Q: What is the starting design, and how does it sit? The target is a response regulatory domain-containing protein from Alphaproteobacteria: MSAPSRRPLVLLLAGDELTRRISTSCLEAFDYEVVSARTAEEAERLLLSLHATRRVDVVITDADVRDAVDGLSLASVARCLDPTVSVIYTARLPYRIPENKKVSGAPCLRTPYHGHQLVGLIGGLRLPAAGNRAA

The binder is an antibody Fv: VH: QVQLQESGPGLVKPSETLSLTCTVSGFLSRYYSYHWVRQAPGKGLEWLGVITYFGFAQYNTPFTSRLTISVDTSKNQFSLKLSSVTAADTAVYYCARAYGRVLDHWGQGTLVTVSS VL: EIVLTQSPDFQSVTPKEKVTITCRASQSVSSYLHWYQQKPDQSPKLLIKHASTLESGIPSRFSGSGSGTDFTLTINSLEAEDAATYYCQQAYYDDLTFGQGTKLEIK

Folding the sequences together gives this model.
Amino acid sequence: MSAPSRRPLVLLLAGDELTRRISTSCLEAFDYEVVSARTAEEAERLLLSLHATRRVDVVITDADVRDAVDGLSLASVARCLDPTVSVIYTARLPYRIPENKKVSGAPCLRTPYHGHQLVGLIGGLRLPAAGNRAA
Amino acid sequence: QVQLQESGPGLVKPSETLSLTCTVSGFLSRYYSYHWVRQAPGKGLEWLGVITYFGFAQYNTPFTSRLTISVDTSKNQFSLKLSSVTAADTAVYYCARAYGRVLDHWGQGTLVTVSS
Amino acid sequence: EIVLTQSPDFQSVTPKEKVTITCRASQSVSSYLHWYQQKPDQSPKLLIKHASTLESGIPSRFSGSGSGTDFTLTINSLEAEDAATYYCQQAYYDDLTFGQGTKLEIK
């Protein structure tokens, strides 16, 4: 029988401290390992170091952390490092994120959100192509 | 095109420390990681470990007690120290650069012989 | 502790033939599997990344396929210069591991 999988690793960029703490707690309660950052520079440094030593499974990037470009740049770097990484954007106004600046297949979650919305969204993204979800 | 070159002593006595340096052309990049891989004569490739531009290192589990990898960004170098060597550590040692844990550029390799 | 088992260990081949090399992982590695070529007395060279993506500058006669536990490297119309040892490598787990190698020689 197959060995148990390791916990999926989530890199969370959230500028707001309360949002970062609550999202981390909710993700950890659903058996995710979470590394979080307050700034895009911190998140990029963590992404590069983590990716060099292990697999990062999910990147959640706050499009509002600095200028909108910085949160978008993190997602672009993540997909360059690993084309299969799951990306979720968060923003107060998701419609203001230019579509041509988003990585493919990355949903946007409007802030404020409930932690279970984030967990549910990650669960949907982490599966292979839709055909592998038989039921 | 990036080039990597290993340097260090080719002969090391048993129980001593094997020490190698890799020099990277241009500069070390925060977007890449820097690896050591070895190959015993007539054998396959064995990954030893990695260091990032930022100094974070990870070692292959069997080597965690004997291996240290370090980086010097001002000299564009990263280094390997393997303590308490035996004849089993005789190998060609390669340094390599990785993008996303894909080893896309390799040095020429340097043979290190562990012998009295 | 992930083991990559390549088949065959050795193959003597005629130029222009199609060659297939397999790599089987003891546990799923998803698509985090890469292929390297090592010619005699040379360092390894990246051929294929992420199971099927050809590295820039590698001839199109090389291709890769598979996911999960079963992977294949294919050389369509073998050239004499392709005589080398081929290694698969996984990057799904924290410790990187290589297969034992497949040596191709020209008849």

A: All structures and binding effects here are predictions, and none of these antibodies has been made or assayed. Numbering is sequential along each chain. HC and LC mark the binder's heavy and light chains; unmarked residues are the target's.

The heavy chain covers the helix running through Glu44 to Thr53 and reaches Cys80 and Leu81 on another helix. The light chain meets the neighboring loops, at Arg55 and from Asp82 to Thr84.

Q: What does HC p.Tyr99Leu do?

A: This CDR-H3 tyrosine rests against Cys80 and Leu81. The candidate ranks better, so the change is carried forward. Leucine keeps only the Leu81 contact, and HC Phe54 loses Leu48. A compact hydrophobic side chain may fit beside Leu81 more comfortably.

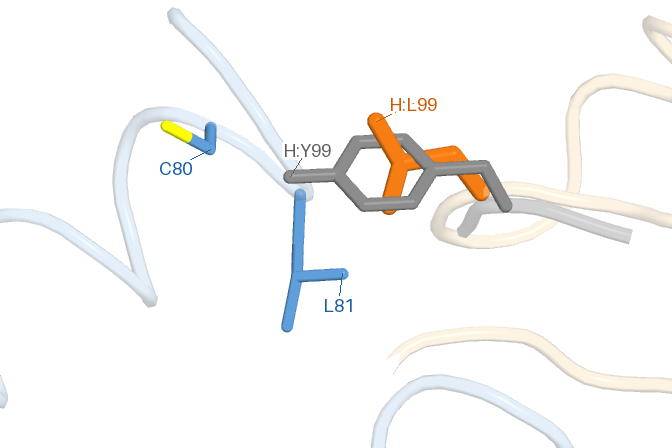
HC p.Tyr99Leu, with the old side chain gray, the new one orange, and target Cys80 and Leu81 blue. Each close-up shows one of several predicted models, with close polar atoms joined by dashes; only those that persist from model to model count as bonds in the text.

Q: And HC p.Ser33Tyr?

A: The serine, in CDR-H1, lies against Ala52. The calculation strongly disfavors tyrosine. No reliable pose emerges, so the reason is uncertain, but a large ring probably lacks room so near the helix.

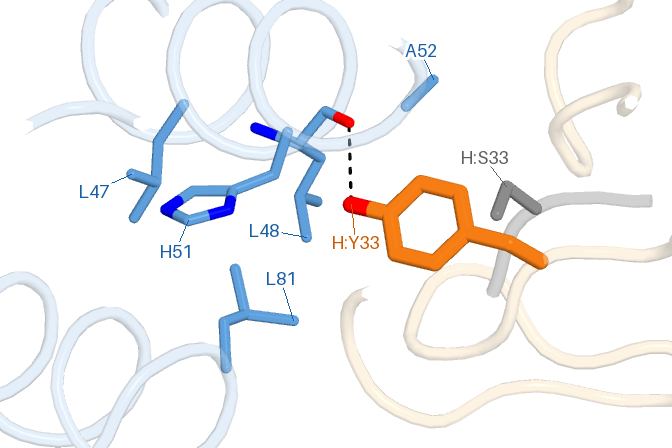
HC p.Ser33Tyr with target Leu48, His51 and Ala52.

Q: How does LC p.Tyr32Phe fare?

A: This CDR-L1 tyrosine contacts Arg55 and Asp82 and hydrogen-bonds to Asp82 and Thr84. Phenylalanine ranks far worse, and the binder cannot be placed with confidence. Since only the hydroxyl is removed, its hydrogen bonds likely anchor this target loop.

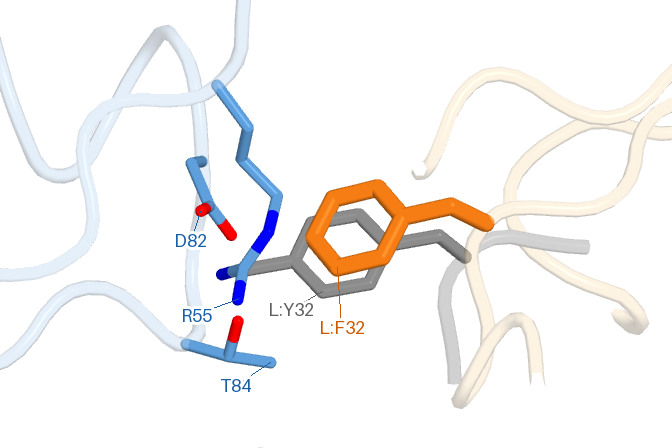
LC p.Tyr32Phe with target Arg55, Asp82 and Thr84.

Q: What about LC p.Tyr92Glu?

A: In CDR-L3, the tyrosine lies along Arg55 and makes a backbone hydrogen bond with it. The candidate ranks worse. Glutamate forms salt bridges with Arg6 and Arg55, but the backbone bond shifts to Arg6 and the negative charge sits near Asp57. Repulsion and the missing ring may outweigh the new pairings.

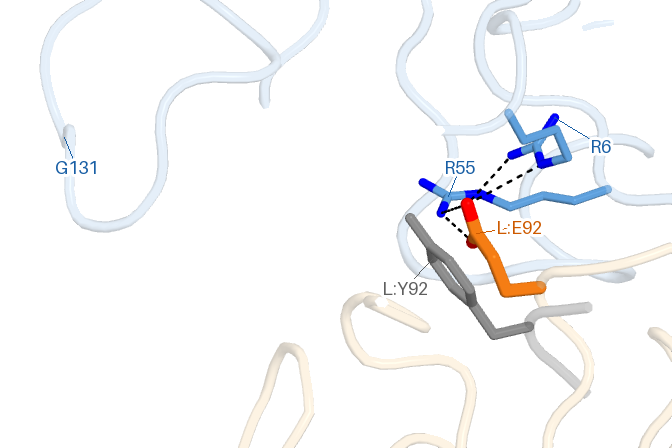
LC p.Tyr92Glu with target Arg6 and Arg55.

Q: What happens with HC p.Leu99Asp?

A: The leucine touches Leu81. Aspartate is heavily disfavored by the calculation, so leucine stays. The new side chain finds no lasting contact, and among other shifts LC Tyr32 loses its bond to Thr84. This spot apparently suits a nonpolar surface, which leucine and tyrosine offer and a short, charged residue does not.

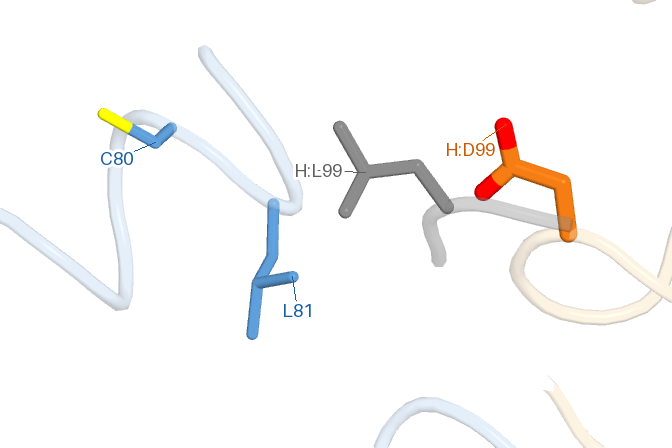
HC p.Leu99Asp with target Cys80 and Leu81.

Q: And HC p.Phe56Thr?

A: This CDR-H2 phenylalanine only grazes Ser49 in the best design so far. The calculation favors threonine, and it is kept. It hydrogen-bonds to Ser49, while LC Asp94 gains a salt bridge with Arg6 and HC Arg101 loses His51. A small polar group plausibly partners serine better than an underused ring.

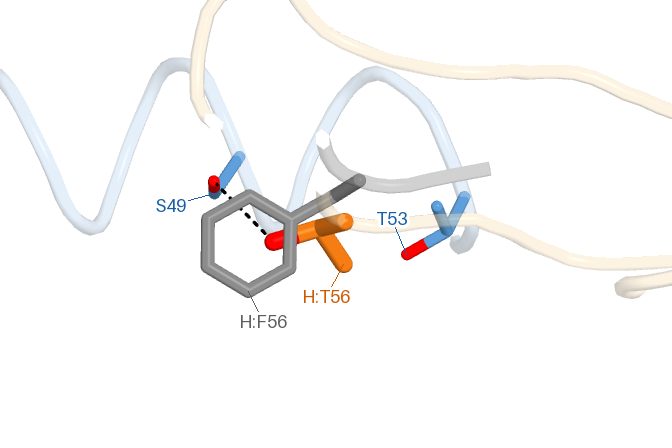
HC p.Phe56Thr with target Ser49 and Thr53.

Q: How does HC p.Arg30Trp compare?

A: The CDR-H1 arginine, paired with Glu44 in the starting design, now leans on Leu48. Tryptophan ranks worse. It scarcely reaches Leu48, so it seems to give up a positive charge near Glu44 without adding useful packing.

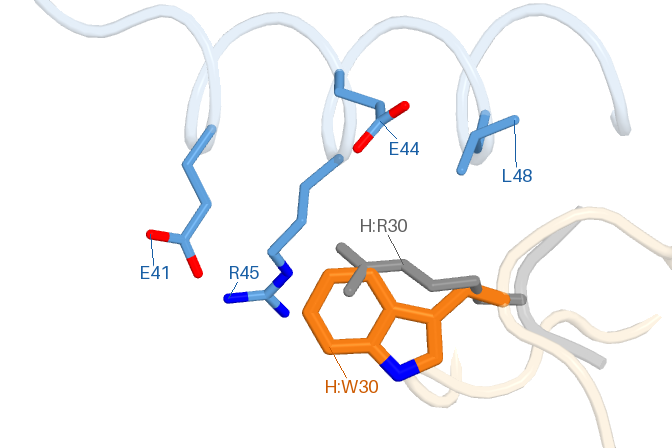
HC p.Arg30Trp with target Glu44, Arg45 and Leu48.

Q: What does LC p.Tyr92Gln do?

A: The tyrosine still has its packing and backbone bond with Arg55. This change is disfavored. Glutamine touches and hydrogen-bonds to Arg55, but the backbone bond goes, as does the bridge from LC Asp94 to Arg6. With glutamate also ranking worse, the ring may be what holds CDR-L3 in position.

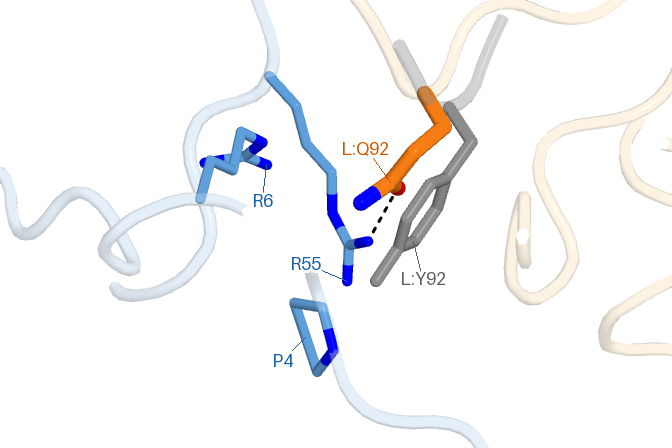
LC p.Tyr92Gln with target Pro4, Arg6 and Arg55.

Q: And LC p.Asp94Tyr, in the same loop?

A: The aspartate makes that salt bridge with Arg6. The candidate ranks far worse. Tyrosine instead contacts and hydrogen-bonds to Arg54, and LC Tyr92 loses its backbone bond with Arg55. Removing a negative charge amid these arginines is probably costly, and the bulk may disturb the loop.

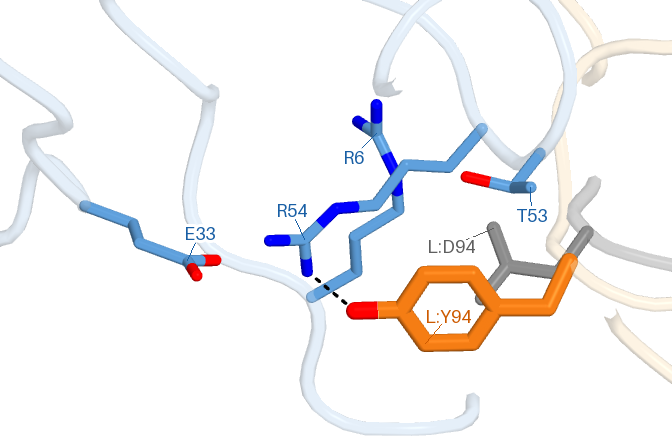
LC p.Asp94Tyr with target Arg6 and Arg54.

Q: What about HC p.Gln58Gly?

A: This CDR-H2 glutamine sits against Thr53. Glycine ranks better and joins the best design so far. It hardly touches Thr53, yet contacts appear elsewhere: HC Val50 with Ala52, HC Arg101 with His51, and LC Asp94 with Arg54. Removing the side chain may let the helix end settle closer.

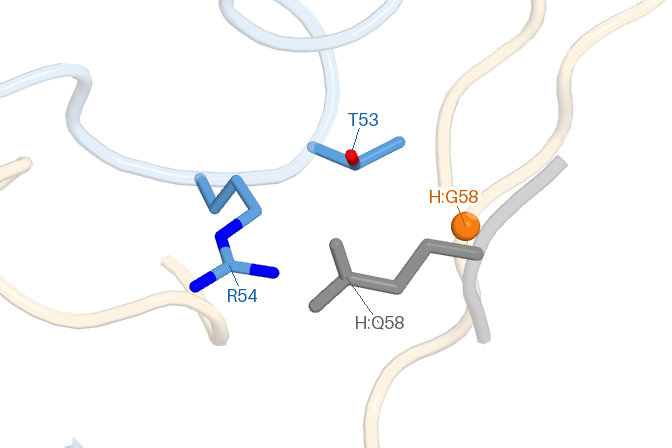
HC p.Gln58Gly with target Thr53 and Arg54.

Q: How does HC p.Gly58Leu fare?

A: The glycine just brushes Thr53. Leucine is strongly disfavored, so glycine remains. There is no trustworthy pose to interpret, but crowding would fit the order here: glycine, then flexible glutamine, then branched leucine.

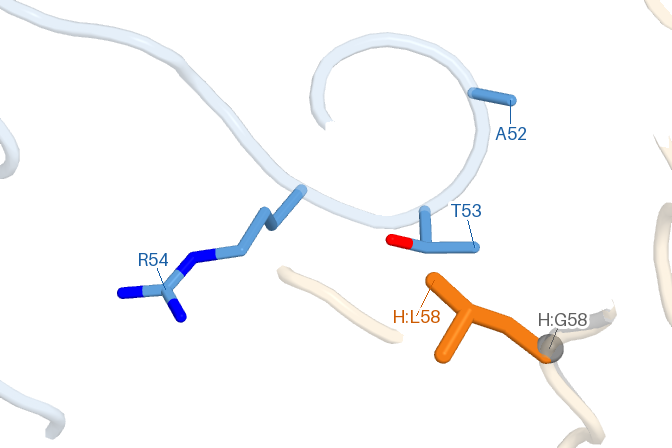
HC p.Gly58Leu laid onto the earlier design's pose, with target Ala52, Thr53 and Arg54.

Q: What happens with HC p.Thr52Glu?

A: This CDR-H2 threonine lightly touches Leu48, Ser49 and Ala52. The ranking is about the same, and threonine stays. Glutamate hydrogen-bonds to Ser49 and rests against it and Ala52. The cost of partly burying a charge perhaps cancels those gains.

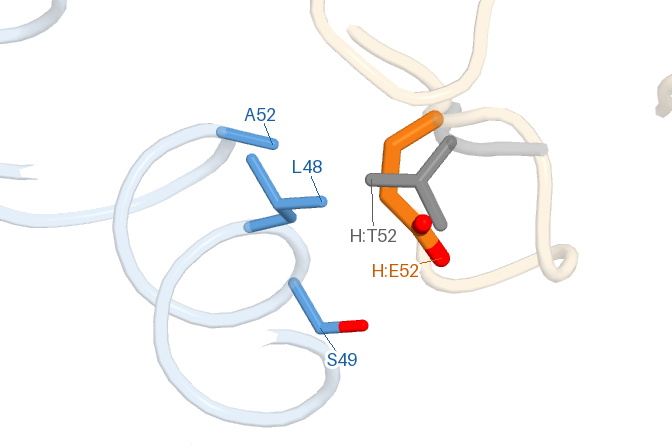
HC p.Thr52Glu with target Leu48, Ser49 and Ala52.

Q: And LC p.Ser31Tyr?

A: The CDR-L1 serine skims Thr84. The calculation is essentially indifferent, and the change is not kept. Tyrosine makes equally faint contact, suggesting an edge position with room to spare.

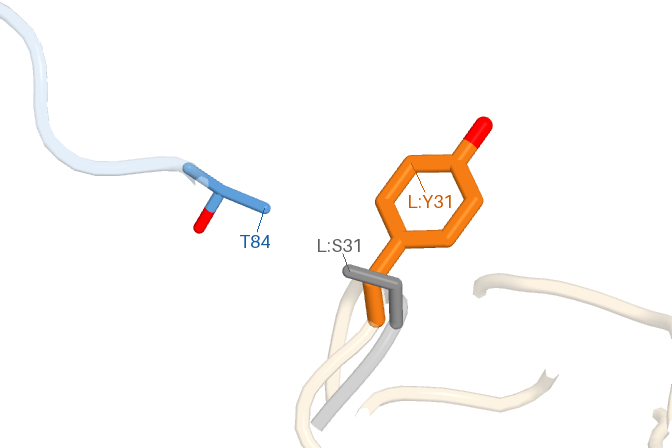
LC p.Ser31Tyr with target Thr84.

Q: What does HC p.Arg30Lys do?

A: In the best design so far, the arginine forms a salt bridge with Glu44. Lysine ranks about level, so arginine is retained. Lysine preserves the bridge and touches Leu48. Given the tryptophan result, a flexible, positive side chain seems to be what counts.

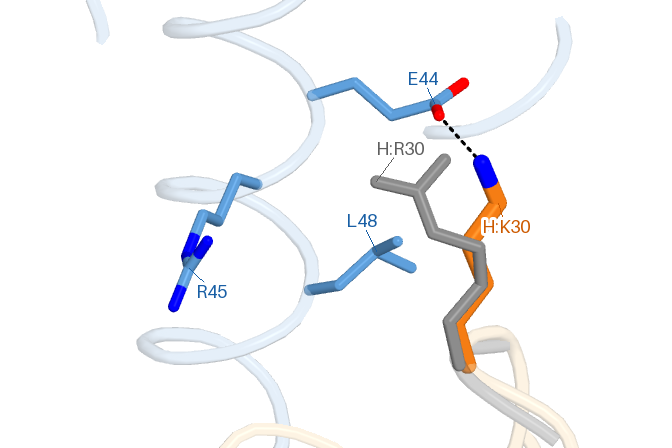
HC p.Arg30Lys with target Glu44, Arg45 and Leu48.

Q: Where does that leave the design?

A: The overall best carries HC p.Phe56Thr/p.Gln58Gly/p.Tyr99Leu with an unchanged light chain. It ranks far better than the start, and its interface is predicted with confidence. Its sequence is: VH: QVQLQESGPGLVKPSETLSLTCTVSGFLSRYYSYHWVRQAPGKGLEWLGVITYFGTAGYNTPFTSRLTISVDTSKNQFSLKLSSVTAADTAVYYCARALGRVLDHWGQGTLVTVSS VL: EIVLTQSPDFQSVTPKEKVTITCRASQSVSSYLHWYQQKPDQSPKLLIKHASTLESGIPSRFSGSGSGTDFTLTINSLEAEDAATYYCQQAYYDDLTFGQGTKLEIK

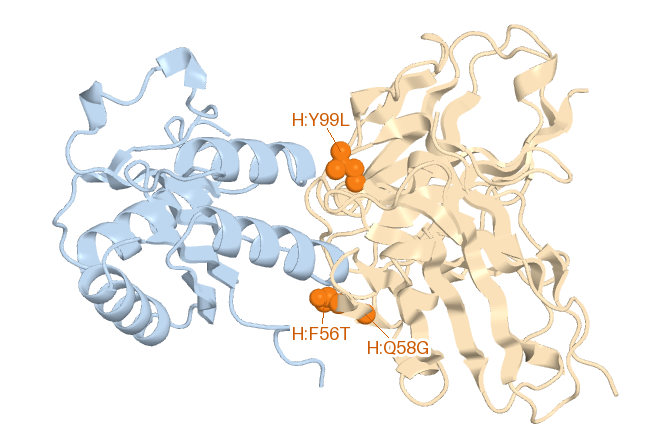
The whole final complex, with the target pale blue, the binder pale orange, and side chains that differ from the start as orange spheres.

Q: What does this target want from a binder?

A: Along the main helix, the predictions favor a positive residue at HC position 30 facing Glu44, and small residues toward the helix end: HC Ser33 by Ala52, HC Thr56 by Ser49 and HC Gly58 near Thr53. Against Leu81, they favor the compact, nonpolar HC Leu99. HC Tyr31 and HC Phe54 cover Leu48, HC Arg101 spans His51, Ala52 and Arg54, and LC His50 meets Pro83, though no candidate varies these.

On the target's loops, the predictions favor the hydroxyl of LC Tyr32 for Asp82 and Thr84, the ring of LC Tyr92 along Arg55, and the acidic LC Asp94 near Arg6 and Arg54.

They argue against bulk at HC positions 33 and 58, tryptophan at HC position 30, aspartate beside Leu81, and giving up those light-chain features. Extra hydrogen bonds or salt bridges alone do not ensure stronger predicted binding.